Substitutions in a nanobody against a DUF86 domain-containing protein

The target is a DUF86 domain-containing protein from the Patescibacteria group.

Target sequence: MKKDNRPYLRDIAKAIRTIEKYSTGINFEQFFNEEMRHDACLRQLEIIGEAANRLTNDLIKDYPEFPVKQAVEMRNFLIHGYDDVNLETVWKTIQEDLPPLKIQVDKILEVK

Starting nanobody, numbered sequentially along the chain: QLQLVETGGGLVKPGGSLRLSCVVSGFKLIYYPMAWVRQAPGKELEWVSSIFAYFGKIYYEDSVKGRFTISTDNAKNTLYLQMSSLKPEDTAVYYCARSLRGRGSGEEDYDHWGQGTQVTVSS

None of these binders has been made or tested; the structures and binding effects are all predictions.

Variant 1 changes the nanobody's Gly26 to Arg, Ile51 to Val and Tyr54 to Phe. Computed binding goes down, so the start remains the parent sequence. Gly26 and Ile51 only graze the target, whereas Tyr54 in CDR2 lies against target Arg43 and hydrogen-bonds to Glu46. Phe lacks the hydroxyl for that bond, a plausible cost, though the variant has no reliable pose to confirm it.

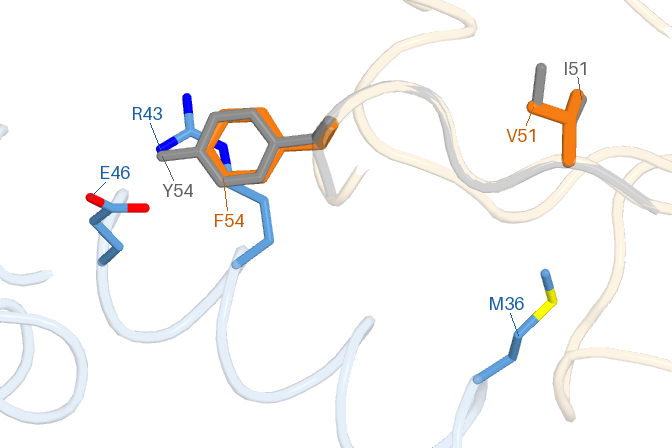
Tyr54 to Phe and Ile51 to Val on the parent's pose, with old side chains gray, new ones orange and target Met36, Arg43 and Glu46 blue. Here and below, any dashes link polar atoms that lie close in one sampled model; the description keeps to bonds found in a majority of the models.

Variant 2, Phe55 to Ile with Gly102 to Ile, lowers computed binding. The Phe55 ring in CDR2 sits among target Asp39, Arg43, Leu78 and Tyr82, while Gly102 in CDR3 just brushes target Met36. The new complex is uncertain, but a branched side chain may cover that patch less well than a ring.

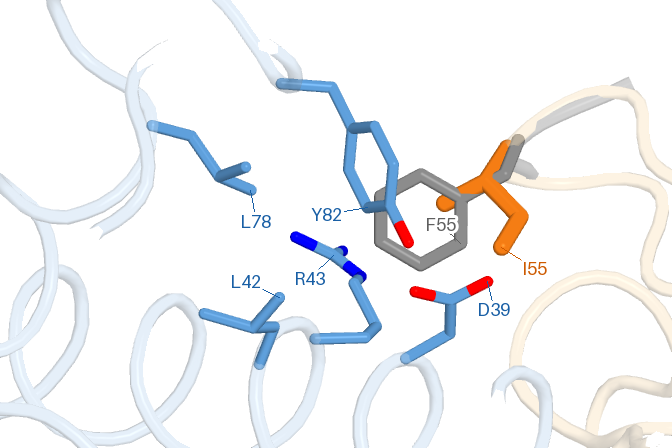
Phe55 to Ile on the parent's pose, among target Asp39, Arg43, Leu78 and Tyr82.

Variant 3 pairs Gly26 to Arg with Lys57 to Val, and computed binding falls. Lys57 in CDR2 forms salt bridges with target Glu35 and Asp39 and a hydrogen bond to Tyr82. A short, uncharged Val can supply none of these, which may be why no dependable pose emerges.

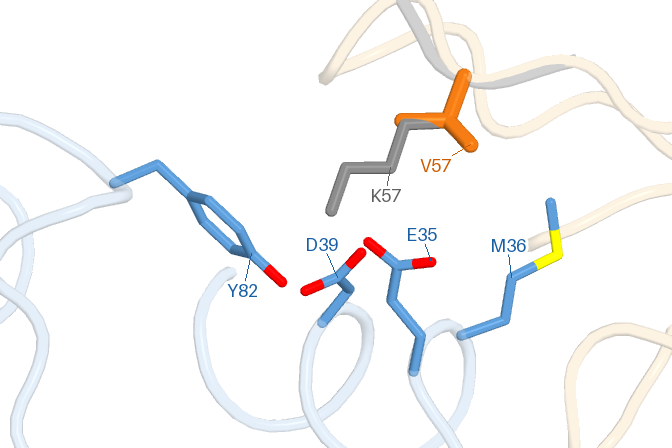
Lys57 to Val on the parent's pose, facing target Glu35, Asp39 and Tyr82.

Variant 4 carries Phe52 to Tyr and Gly102 to Ala. Computed binding goes down. Phe52 in CDR2 rests on target Asp39 and Ala40, where an added hydroxyl might be hard to accommodate. The new contacts are unclear, and Ala102 could also matter by restricting CDR3.

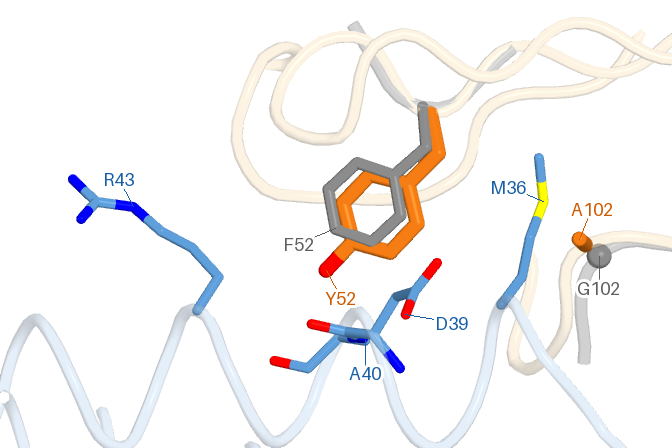
Phe52 to Tyr and Gly102 to Ala on the parent's pose, with target Met36, Asp39 and Ala40.

With Pro33 to Ile and Ser50 to Arg, variant 5 loses computed binding. Pro33 in CDR1 and Ser50 in CDR2 both touch target Met36, and Pro33 also meets target Ala40. The variant cannot be placed reliably; a charge beside the nonpolar methionine and the loss of proline's rigidity are both possible causes.

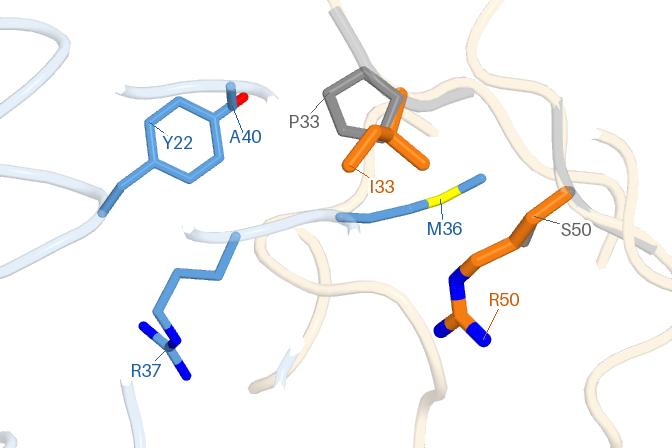
Pro33 to Ile and Ser50 to Arg on the parent's pose, around target Met36 and Ala40.

Variant 6 combines Phe55 to Asn, Arg101 to Met and Asp111 to Tyr. Computed binding declines. Arg101 hardly engages the target, but the other substitutions remove the ring at 55 and the salt bridge from Asp111 in CDR3 to target Lys21. Either loss could account for the lack of a clear pose.

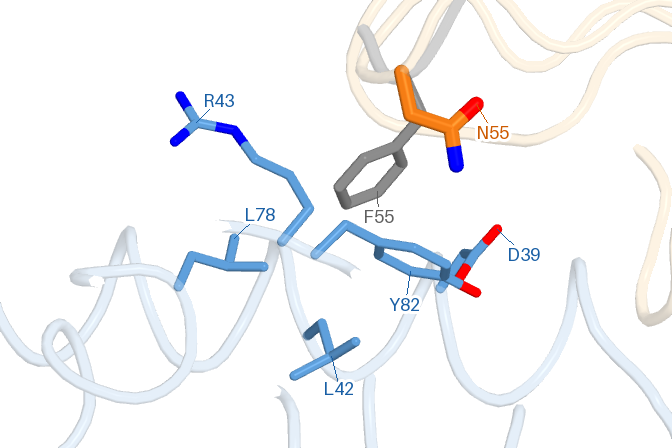
Phe55 to Asn on the parent's pose, beside target Asp39, Arg43, Leu78 and Tyr82.

In variant 7, Tyr31 to Ile, Phe52 to Tyr and Lys57 to Arg take computed binding down, leaving the start as the parent sequence. Tyr31 in CDR1 leans on target Arg43, and Phe52 and Lys57 both contact target Asp39. Arg keeps lysine's charge, but its broader tip may fit differently. With no trustworthy pose, the cause stays open.

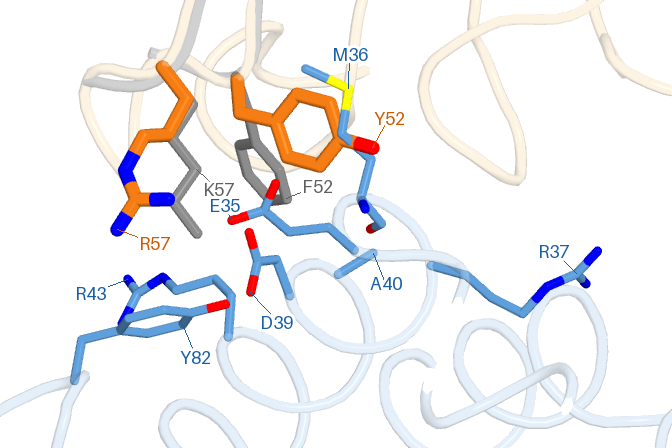
Lys57 to Arg and Phe52 to Tyr on the parent's pose, with target Glu35, Asp39, Ala40 and Tyr82.

Variant 8 changes Gly26 to Glu, Ser50 to Phe and Arg101 to Gly. Computed binding goes up sharply, and this becomes the parent sequence. Where Arg101 only skimmed target Glu34, Met36 and Arg37, Gly101 makes a backbone-to-backbone hydrogen bond with Arg37, and the binder's Leu100 gains a backbone hydrogen bond to the same residue. Glycine probably lets CDR3 settle closer. Phe50 offers target Met36 more nonpolar surface than Ser did, while Glu26 makes no lasting contact. The share due to each substitution is unknown.

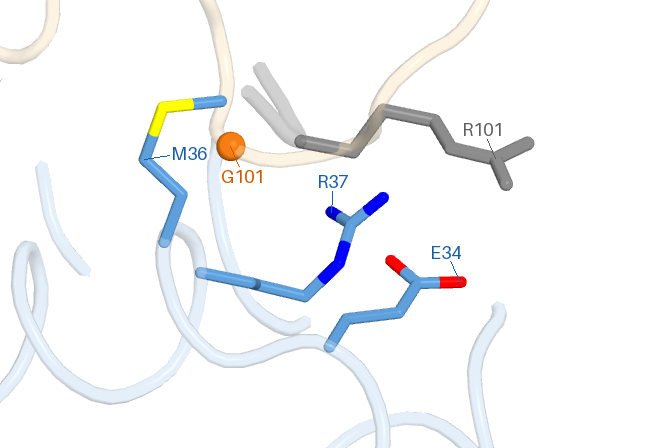
Arg101 to Gly beside target Glu34, Met36 and Arg37.

Variant 9 applies Glu26 to Gly, Lys57 to Arg and Gly101 to Tyr to the new parent sequence. Computed binding drops steeply. No pose is reliable, but Tyr101 may hinder the backbone's approach to target Arg37, and Arg57 may disturb the salt bridges to target Glu35 and Asp39.

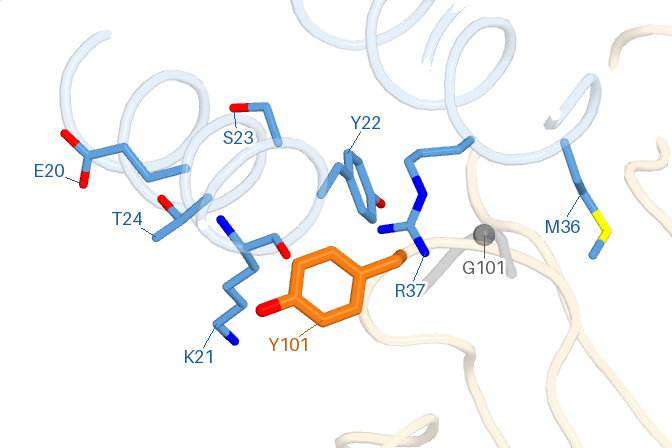
Gly101 to Tyr on the parent's pose, near target Lys21, Tyr22, Met36 and Arg37.

Variant 10, Leu100 to Tyr with Gly101 to Arg, sends computed binding far down. Leu100 lies against target Lys21 and Tyr22, and both replaced residues have backbone hydrogen bonds to target Arg37. The new arrangement is uncertain, though the result fits a loop that needs glycine at 101.

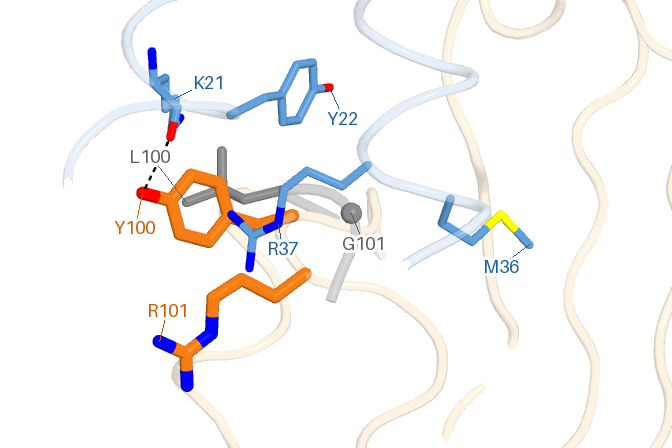
Leu100 to Tyr and Gly101 to Arg with target Lys21, Tyr22, Met36 and Arg37.

Variant 11 has Ser99 to Thr and Asp111 to Gly. Computed binding is much lower. Ser99 makes only glancing contact with target Tyr22 and Met36 in this parent, so losing the salt bridge from Asp111 to target Lys21 is the more obvious explanation, although there is no firm pose to check it against.

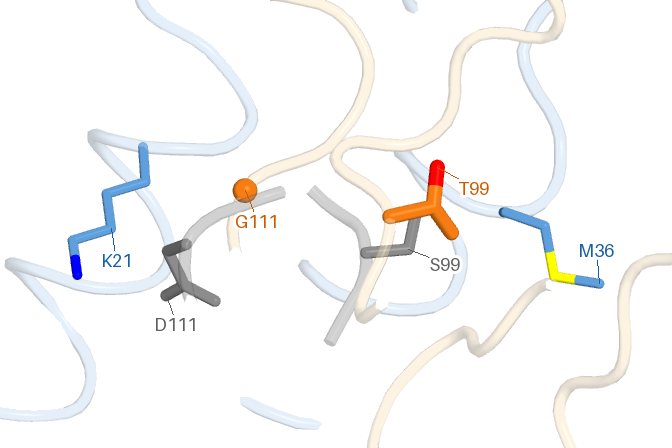
Ser99 to Thr and Asp111 to Gly near target Lys21 and Met36.

With Phe55 to Leu and Arg98 to Ser, variant 12 shows a large fall in computed binding. Arg98 in CDR3 is close to target Lys21, so removing its charge might be expected to ease repulsion. The complex is poorly defined; either losing the Phe55 ring outweighs that relief, or perhaps Arg98 helps shape its loop.

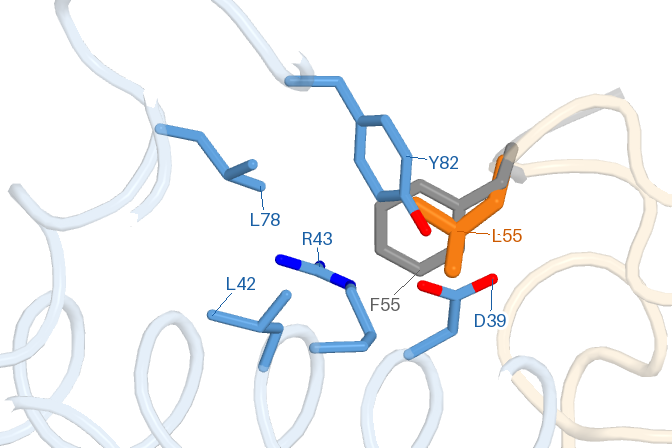
Phe55 to Leu on the parent's pose, among target Asp39, Arg43, Leu78 and Tyr82.

Variant 13 changes Tyr54 to Ala and Gly102 to Lys, and computed binding goes down sharply. Ala54 gives up the packing against target Arg43 and Glu46 and the hydrogen bond to Glu46. Lys102, like Gly, only brushes the target. The binder's Arg103 gains contact with target Met36, but Leu100 loses its bond to target Arg37, suggesting costs in both CDR2 and CDR3.

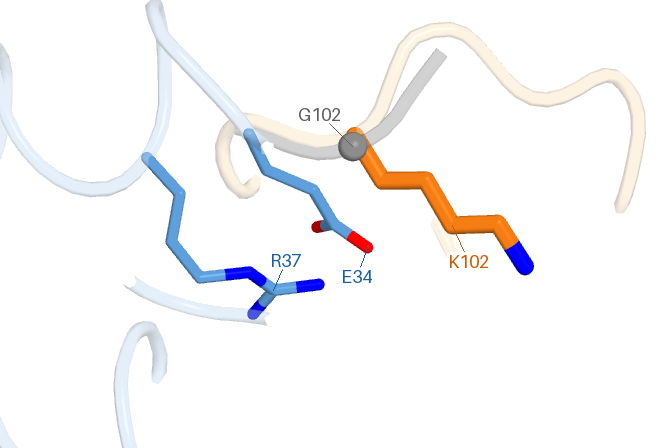
Gly102 to Lys beside target Glu34 and Arg37.

Variant 14 carries Tyr32 to Arg, Leu100 to Ile and Arg103 to Glu. Computed binding falls a long way. Tyr32 lightly touches target Thr18, Tyr22 and Gln44, and Arg103 scarcely reaches target Met36. Ile100 branches nearer the backbone than Leu and may sit poorly on target Tyr22, but without a dependable pose the contacts explain little.

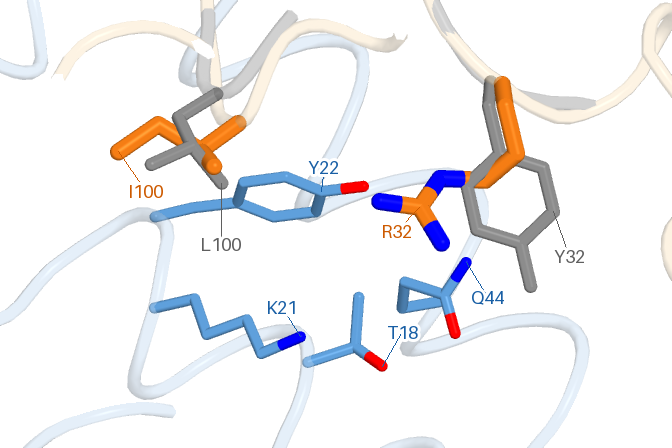
Tyr32 to Arg and Leu100 to Ile on the parent's pose, with target Thr18, Lys21, Tyr22 and Gln44.

In variant 15, Phe50 to Ser and Phe55 to Arg lower computed binding. Ser50 still touches target Met36, as Phe52 now does. Arg55 keeps contact with target Asp39 and Tyr82 and adds a salt bridge to Asp39, but no longer lies against Arg43 or Leu78. The binder's Lys57 also loses its hold on target Tyr82. The new charge pair apparently does not repay these losses.

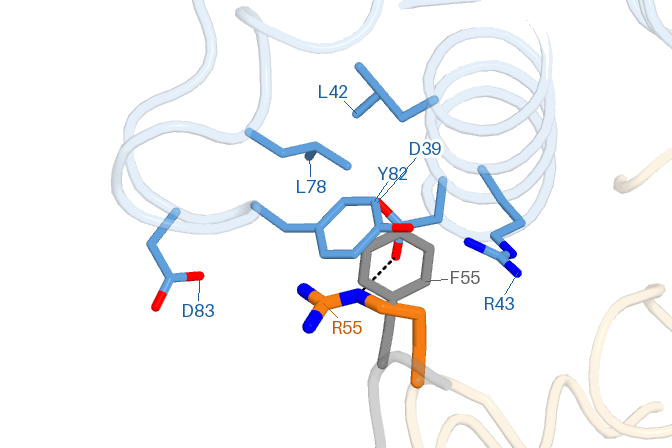
Phe55 to Arg among target Asp39, Arg43, Leu78 and Tyr82.

Variant 16 combines Ser99 to Ile, Leu100 to Asn and Asp111 to Glu. Computed binding drops heavily. Polar Asn may be a poor replacement for Leu against target Lys21 and Tyr22, and the longer Glu may misplace the salt bridge to Lys21. The pose is too uncertain to tell.

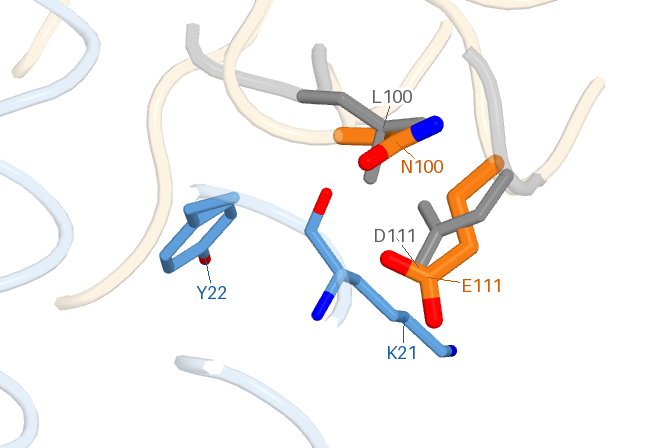
Leu100 to Asn and Asp111 to Glu on the parent's pose, facing target Lys21 and Tyr22.

Variant 17 pairs Glu26 to Gly with Tyr31 to Ile. Computed binding goes up, making this the parent sequence. Position 26 has no persistent contact either way, and Ile31 rests on target Arg43 as Tyr did. The binder's Pro33 trades target Ala40 for Tyr22, and Ser99 regains a backbone hydrogen bond to that tyrosine, so the gain may come from a small reseating. Ile31 also appears in variant 7, where its companions may be responsible for the loss.

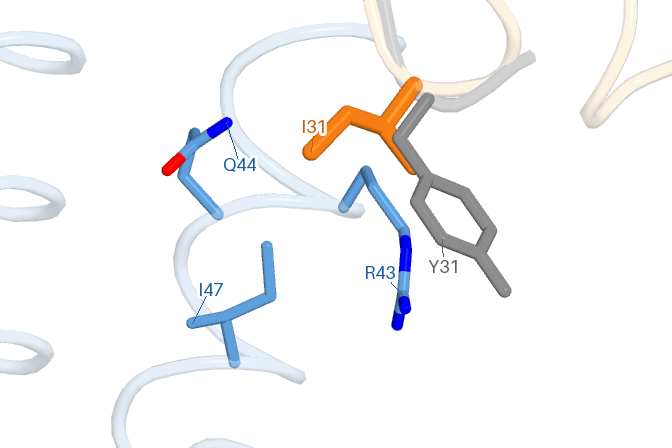
Tyr31 to Ile beside target Arg43, Gln44 and Ile47.

Variant 18 changes Phe55 to Leu and Ser99 to Asn. Computed binding goes far down, and the parent sequence stands. Leu removes the ring that meets target Leu78 and Tyr82, and Asn99 may upset the backbone bond to target Tyr22, though no reliable pose shows either effect.

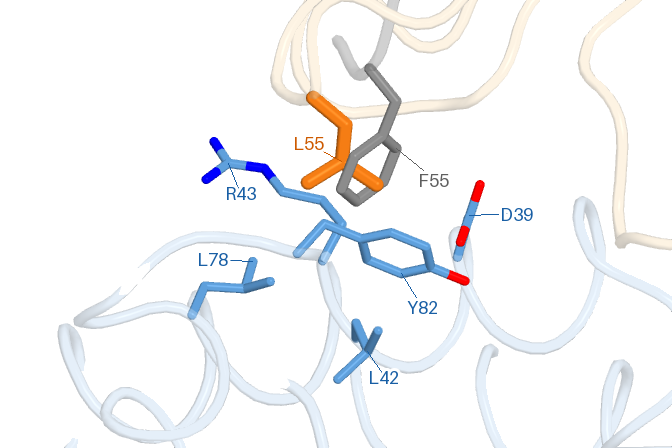
Phe55 to Leu with target Asp39, Arg43, Leu78 and Tyr82.

The best design overall is variant 17, which differs from the start by Tyr31 to Ile, Ser50 to Phe and Arg101 to Gly. Its computed binding is far above the start's, and its interface is predicted with moderate confidence.

Final sequence: QLQLVETGGGLVKPGGSLRLSCVVSGFKLIIYPMAWVRQAPGKELEWVSFIFAYFGKIYYEDSVKGRFTISTDNAKNTLYLQMSSLKPEDTAVYYCARSLGGRGSGEEDYDHWGQGTQVTVSS

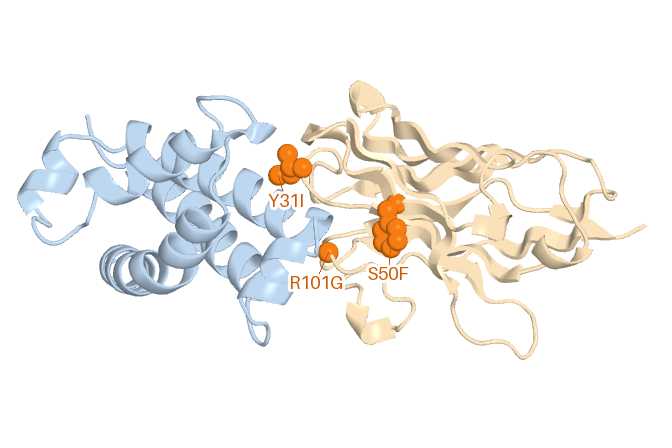
The whole final complex, with the target pale blue, the binder pale orange and side chains that differ from the start as orange spheres.

Against this target, the predictions favor an aromatic CDR2: Phe50 and Tyr59 on target Met36, Phe52 on target Asp39 and Ala40, Tyr54 with its hydroxyl toward target Glu46, and Phe55 reaching target Arg43, Leu78 and Tyr82. They favor Lys57 opposite target Glu35 and Asp39, and Asp111 opposite target Lys21. Nonpolar Ile31 suits target Arg43, while Pro33, Leu100 and a backbone bond from Ser99 engage target Tyr22. Gly101 appears to let the CDR3 backbone pair with target Arg37.

The predictions disfavor replacing the ring at 55, removing the hydroxyl at 54, putting a large side chain at 101, and even conservative changes at 52, 57, 100 or 111. Every variant carries several substitutions, so these preferences are inferred from combinations.